# Reading a minibinder interface on YabP

An exposed stretch of β-strand poses a mixed chemical problem. Charged and greasy side chains lie close together, and any backbone group that a partner covers needs a replacement for its hydrogen bonds to water. Here a helical, 64-residue minibinder meets such a site on the sporulation protein YabP from an Oscillospiraceae bacterium. Every structure and outcome below is computed, and none has been tested by experiment.

Target sequence: MAEKGIEQERKHALSMREREYINIMGVTEVESFDDRMVQLQTDCGELTLEGEGLHIATLDIGRGLVEVTGHINGFYYQDSTQQKKGLRARFFG

Starting binder: SAREELKEAIVQIAIRNGVEEVDDLLLIHYEASEEARKRGIPPSEVWRILKAALREARRRRAQQ

In the starting model, helix 2 of the binder places D23 near target D60 and I61, L26 against target I56, T58 and L59, and H29 against target F33. From helix 3, S44 meets target D34, W47 lies over target V30, S32, F33 and L59, and K51 pairs with target E29.

Substitutions are always in the binder, and target residues are labelled as such. Each variant is built on and compared with the baseline, the best design so far.

## Variant 1: L26M+K51M

What happens when methionine replaces both a leucine and a lysine?

Prediction: a large loss, with no reliable binding arrangement. L26 in the baseline rests on target I56, T58 and L59, while K51 forms a salt bridge to target E29 and a hydrogen bond to the backbone of target V30. Methionine lacks both leucine's branching and lysine's charged amine, so either substitution could be responsible.

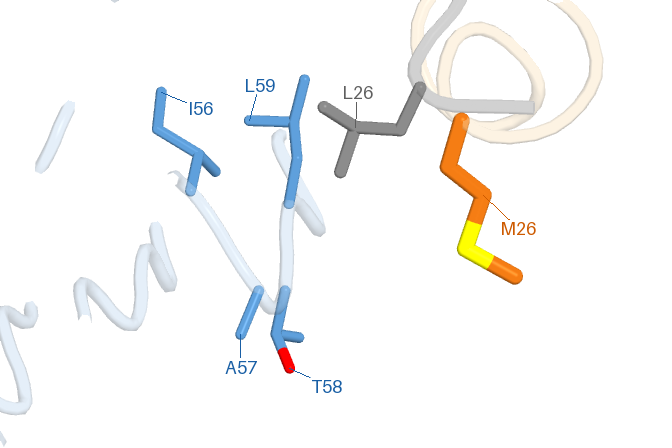
L26M laid onto the baseline's pose near target I56, T58 and L59, with the old side chain gray, the new one orange and target residues blue. Here and below, any dashes link polar atoms that lie close in one sampled model; the text counts only contacts that most of the models share.

## Variant 2: H29E+P43I

How does the binder fare with glutamate in helix 2 and isoleucine in helix 3?

Prediction: the loss is large, and the complex becomes uncertain. Glutamate puts a charge where the H29 ring meets target F33, plausibly a poor exchange. P43 only grazes target F33 and D34, but replacing it may also alter the local backbone.

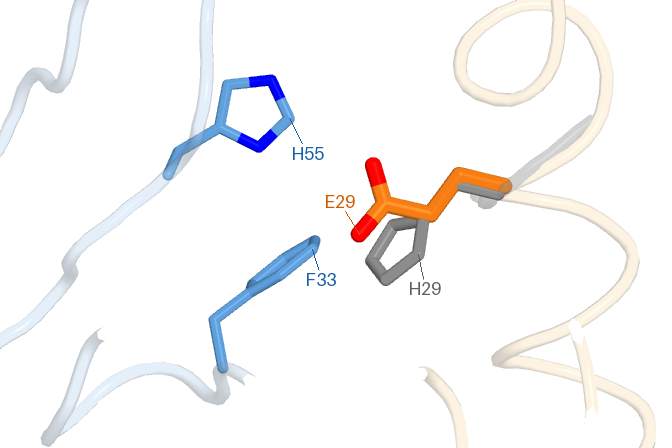
H29E overlaid on the baseline's pose, beside target F33 and H55.

## Variant 3: L50Q

What follows from exchanging a helix 3 leucine for a polar amide?

Prediction: a gain, and L50Q joins the baseline. Neither leucine nor glutamine keeps a steady contact with the target here, so the contacts do not explain the result.

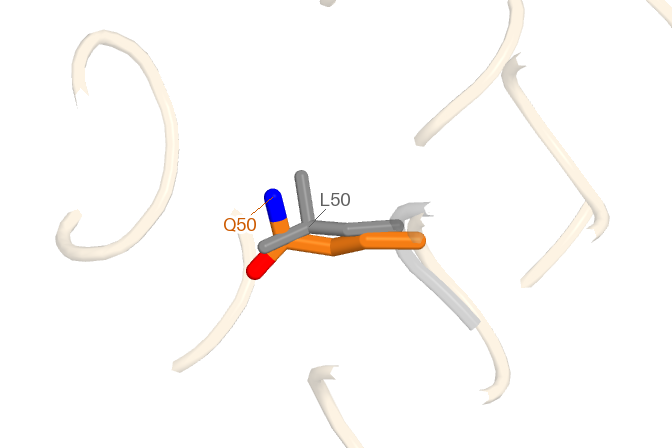
L50Q, with no target residue close enough to draw.

## Variant 4: D23N+A57L

What do a neutral amide at 23 and a larger side chain at 57 do?

Prediction: the pair brings a gain, and both are carried forward. D23 hydrogen-bonds to the backbone of target I61 but holds its negative charge close to target D60. N23 keeps the backbone bond and adds a hydrogen bond to target D60, plausibly turning repulsion into attraction. Binder position 57 makes no steady target contact before or after, though its share of the gain is not isolated.

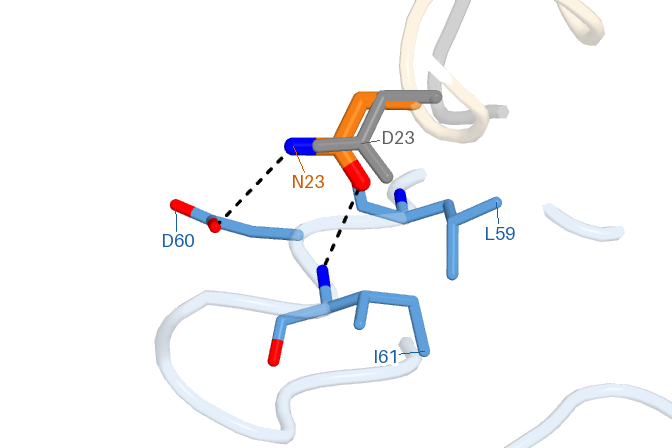
D23N beside target L59, D60 and I61.

## Variant 5: L26N+P43T

How does the design respond to small polar residues at 26 and 43?

Prediction: no dependable pose emerges, a large loss. Asparagine is a poor stand-in for the hydrocarbon that L26 presents to target I56, T58 and L59. P43 has only a glancing contact with target F33 and D34, but threonine cannot be cleared of blame.

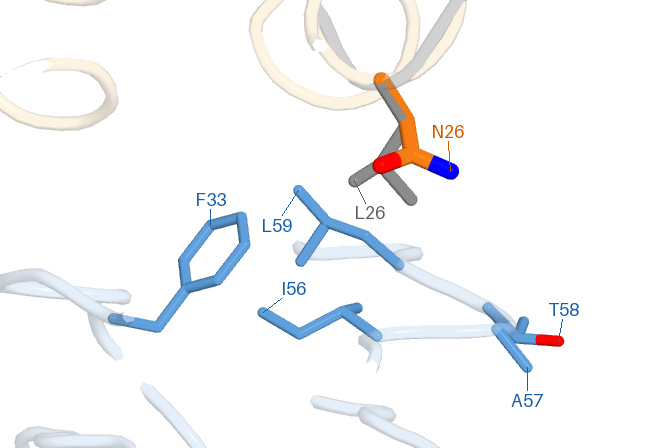
L26N set onto the baseline's pose, among target F33, I56, T58 and L59.

## Variant 6: L26Q

What does glutamine do at 26 on its own?

Prediction: a large loss, again without a credible complex. This time the effect belongs to position 26 alone. The likely cost is placing an amide, which needs hydrogen-bond partners, where leucine covers the largely nonpolar patch around target I56 and L59.

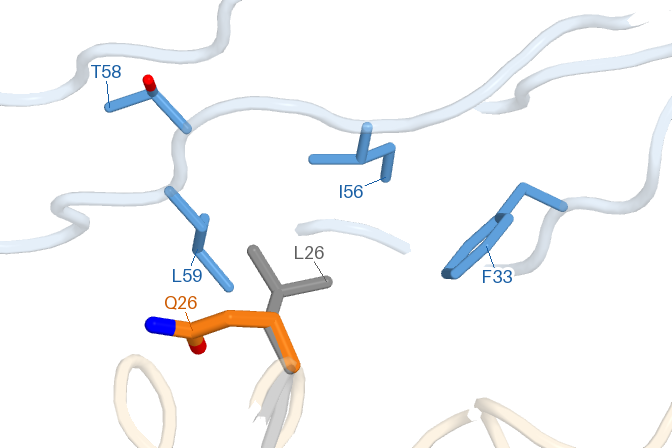
L26Q superimposed on the baseline's pose, near target F33, I56, T58 and L59.

## Variant 7: L27G+I49V

What comes of trimming a hydrophobic side chain in each of helices 2 and 3?

Prediction: this variant gains, so both substitutions enter the baseline. Neither position touches the target steadily, before or after. Glycine usually destabilizes a helix, and the contacts offer no reason for the improvement or any way to divide the credit.

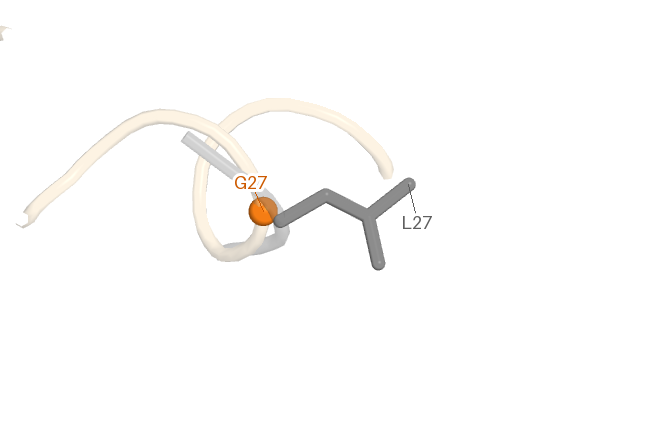
L27G, with no target residue near enough to show.

## Variant 8: S44P+K51M

How do proline at 44 and methionine at 51 affect helix 3's contacts?

Prediction: together they cause a large loss. S44 brushes target S32, F33 and D34, and P44 settles against target D34. Meanwhile M51 gives up lysine's salt bridge to target E29 and its hydrogen bonds to the backbone of target V30 and E31. The missing amine is the likelier cause, although proline may contribute.

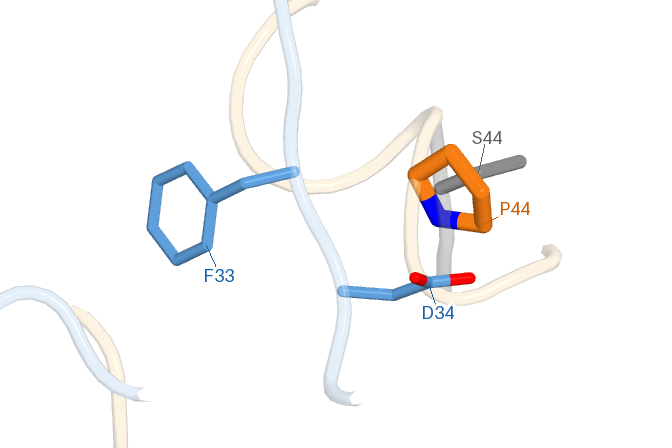
S44P next to target F33 and D34.

## Variant 9: N23G+R48N

What is the effect of shortening the side chains at 23 and 48?

Prediction: a large loss. G23 merely skims target L59, without asparagine's bonds to target D60 and I61. R48 in the baseline forms a salt bridge with target E31 and leans on target S32, whereas N48 hardly reaches target E31. The changes spread: binder W47 leaves target S32, and binder K51 loses its bond to the backbone of target E31.

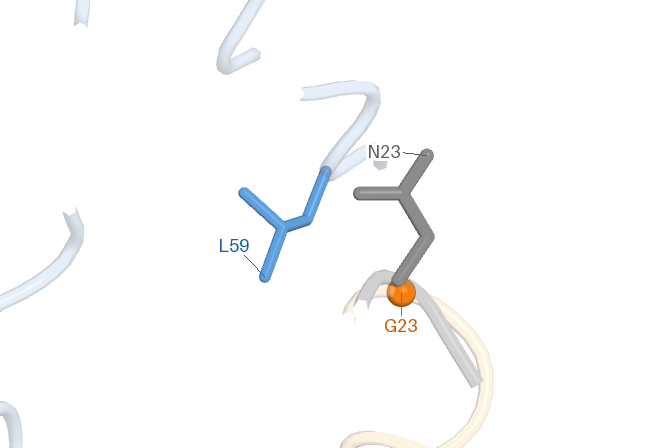
N23G near target L59, with the old binder laid onto the new pose.

## Variant 10: L26M+R48L

What happens with methionine at 26 and leucine at 48?

Prediction: the result is a large loss. L26 now rests on target I56, and M26 extends to target F33 and L59 as well. L48, however, makes no steady contact in place of arginine's hold on target E31 and S32. Wider packing does not rescue the pair, and methionine may itself fit less well.

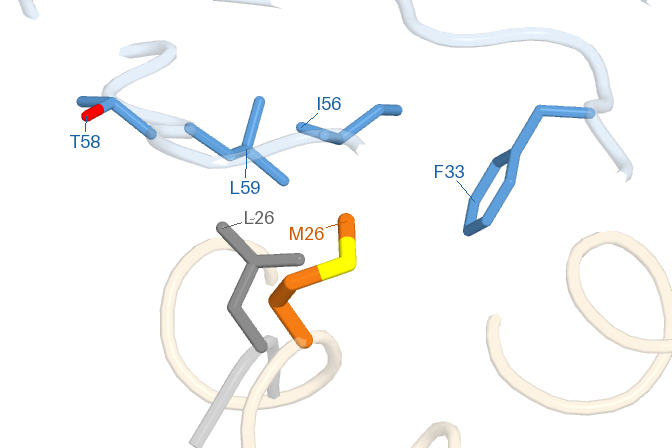
L26M among target F33, I56, T58 and L59.

## Variant 11: L26A

How does a lone methyl group perform at 26?

Prediction: a large loss that leaves the binder's placement unresolved. Alanine is nonpolar and suits a helix, but is probably too short to reach target I56 as leucine does. Hydrophobic character alone appears insufficient.

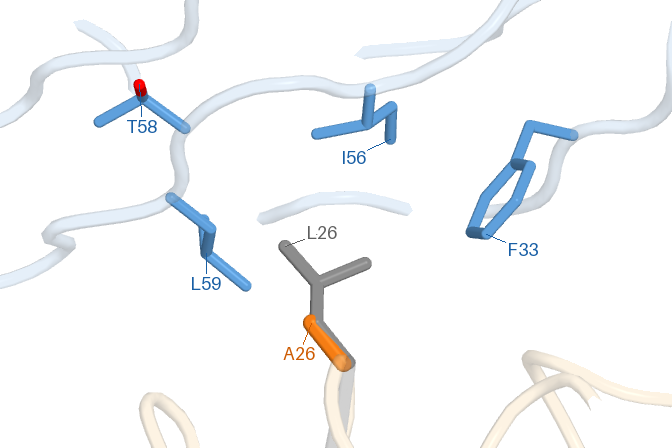
L26A placed on the baseline's pose, facing target F33, I56, T58 and L59.

## Variant 12: N23D+H29W

What results from restoring aspartate at 23 and enlarging the ring at 29?

Prediction: this combination suffers a large loss. D23 retains the bond to the backbone of target I61, but like-charge proximity replaces the hydrogen bond to target D60. W29 lies against target F33, as histidine does. Renewed repulsion fits the result of variant 4, though tryptophan's bulk could also matter.

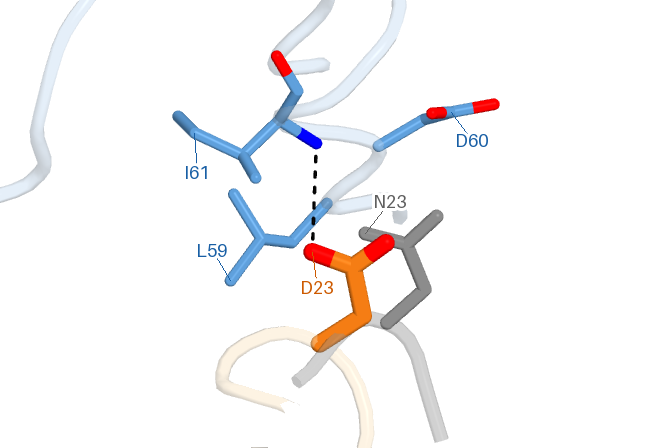
N23D alongside target L59, D60 and I61.

## Variant 13: W47A

What changes when the indole at 47 is removed?

Prediction: a large loss, and no trustworthy pose remains. W47 covers target V30, S32, F33 and L59 while hydrogen-bonding to the backbone of target V30. An indole offers both a broad nonpolar face and an NH donor; alanine's side chain offers neither. This single substitution suggests that W47 is an anchor.

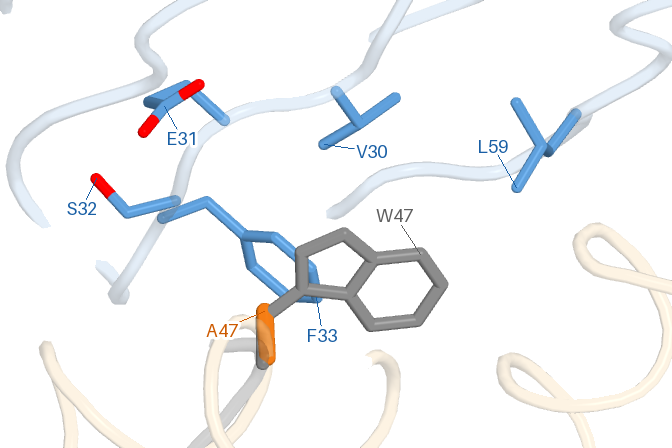
W47A laid onto the baseline's pose, opposite target V30, E31, S32, F33 and L59.

## Variant 14: N23F+K51W

How do aromatic rings behave at 23 and 51?

Prediction: the model cannot settle on a complex, and the loss is large. Phenylalanine cannot reproduce asparagine's hydrogen bonds to target D60 and I61. Tryptophan lacks lysine's charge for target E29 and its flexible reach to the neighboring backbone. Either mismatch might suffice.

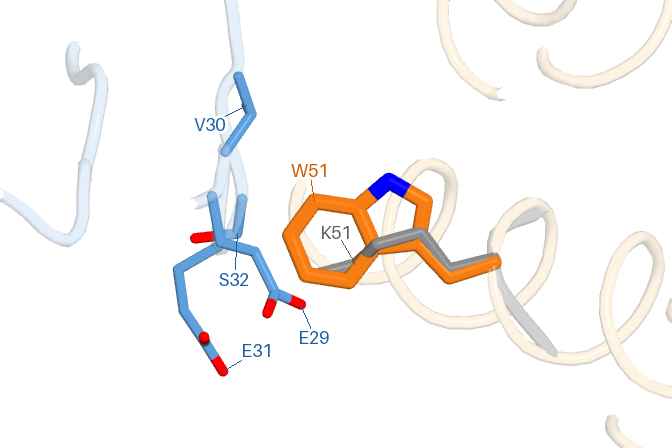
K51W overlaid on the baseline's pose, by target E29, V30, E31 and S32.

## Variant 15: L26F+R48K

What if 26 stays hydrophobic and 48 stays positive, but both change shape?

Prediction: a large loss follows. F26 meets target L59 in addition to target I56. K48 only brushes target E31 and S32, without arginine's salt bridge, and binder K51 loses its bond to the backbone of target E31. Arginine's reach and flat guanidinium may matter beyond charge, but the ring at 26 could share the blame.

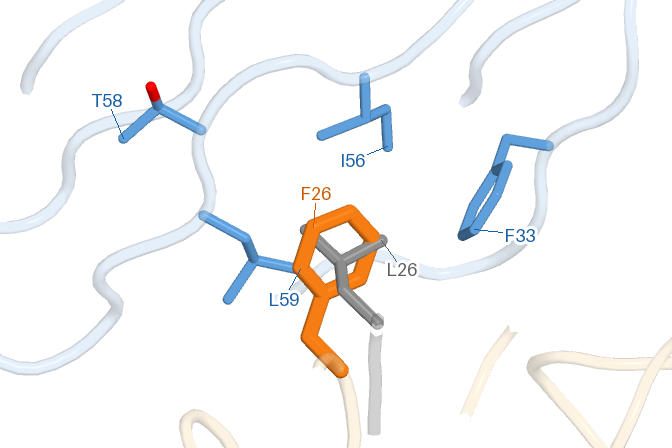
L26F near target F33, I56, T58 and L59.

## Variant 16: L26W

What does tryptophan alone do at 26?

Prediction: it produces a large loss, with no convincing arrangement on the target. The indole is probably too bulky for the space leucine fills beside target I56. Taken with alanine and glutamine, this points to a requirement for both size and nonpolar character.

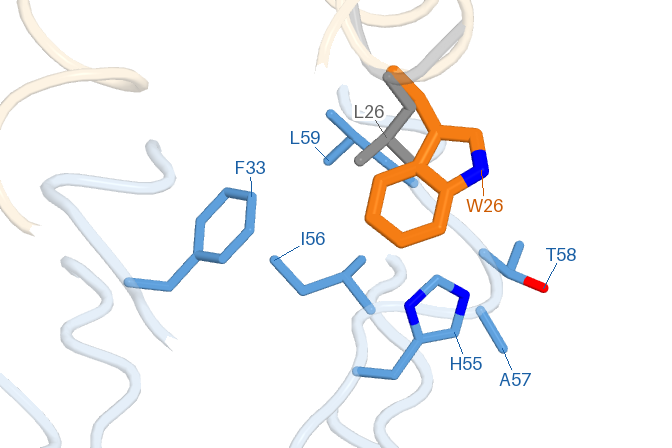
L26W set onto the baseline's pose, near target F33, I56, T58 and L59.

## Variant 17: N23Q+S44E

How does the interface take a longer amide at 23 and an acid at 44?

Prediction: a large loss for the pair. Q23 rests on target L59 and makes neither of asparagine's hydrogen bonds, suggesting that the extra methylene misplaces the amide. E44 turns serine's light contact into a negative charge close to target D34. Both changes look unfavorable, and their effects cannot be separated.

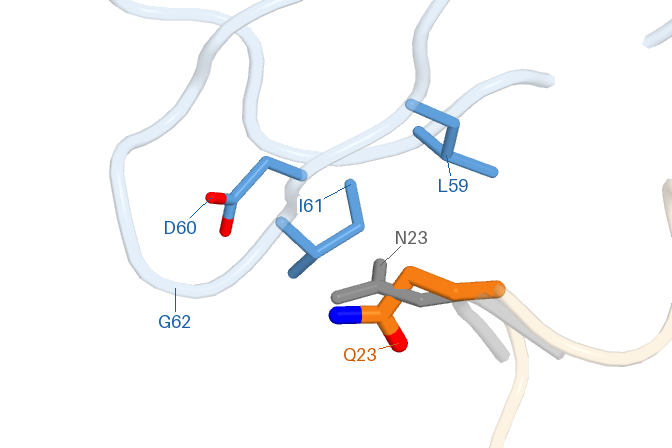
N23Q beside target L59, D60, I61 and G62.

## Variant 18: H29M+R48H

What happens with methionine at 29 and histidine at 48?

Prediction: the pose becomes unreliable, amounting to a large loss. Methionine removes the ring that meets target F33. Histidine is shorter than arginine and mostly neutral, so it is unlikely to preserve the salt bridge to target E31. Neither substitution is tested alone.

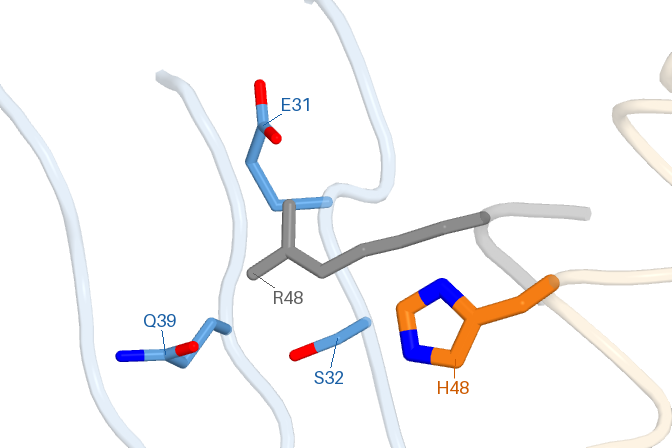
R48H near target E31, S32 and Q39.

## Variant 19: N23H+R48E

What do an imidazole at 23 and a reversed charge at 48 bring?

Prediction: a large loss, with no well-defined complex. E48 would face the like charge of target E31, where arginine forms a salt bridge. Histidine can hydrogen-bond, but its ring may not match asparagine's geometry at target D60 and I61.

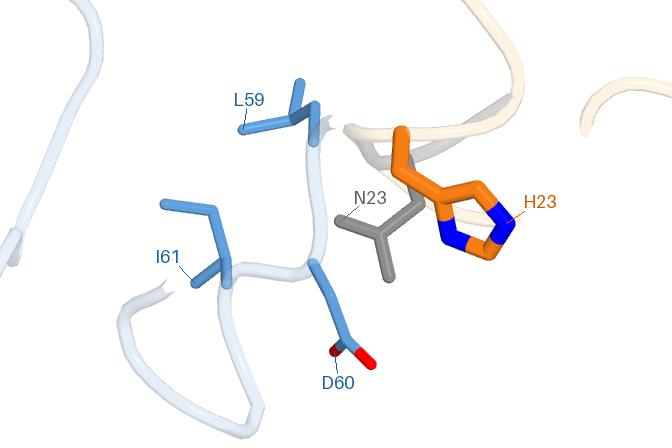
N23H superimposed on the baseline's pose, by target L59, D60 and I61.

## The resulting design

The best design is variant 7, carrying D23N+L27G+I49V+L50Q+A57L. It shows a large predicted gain over the start, and its interface is modelled with confidence. Of these substitutions, only D23N sits at a position in steady contact with the target.

Final binder: SAREELKEAIVQIAIRNGVEEVNDLLGIHYEASEEARKRGIPPSEVWRVQKAALRELRRRRAQQ

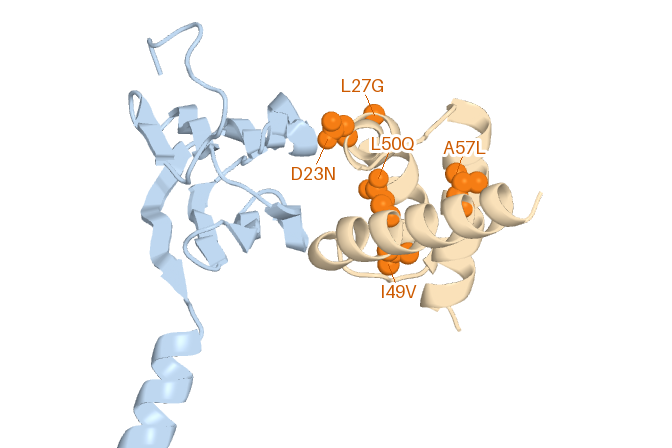
The whole final complex, with the target pale blue, the binder pale orange and side chains that differ from the start as orange spheres.

## What this target wants from a binder

The predictions favor a hydrophobic center built on binder W47 and L26, the positions best supported by single substitutions. Tryptophan at 47 covers target V30, S32, F33 and L59 and bonds to the strand's backbone. Leucine at 26 fits against target I56, where smaller, much larger and polar replacements all bring predicted losses. Binder H29 on target F33 and binder V22 on target I61 complete the packing.

Around that center, the models favor precisely placed polar groups: asparagine at 23 for target D60 and the backbone of target I61, arginine at 48 for target E31, and lysine at 51 for target E29 and the backbone of target V30 and E31. The evidence for these comes from paired substitutions and is less direct.

The predictions argue against acids facing target E31, D34 or D60, against exchanging those polar groups for hydrophobic ones, and against assuming that a similar side chain or broader packing will serve equally well.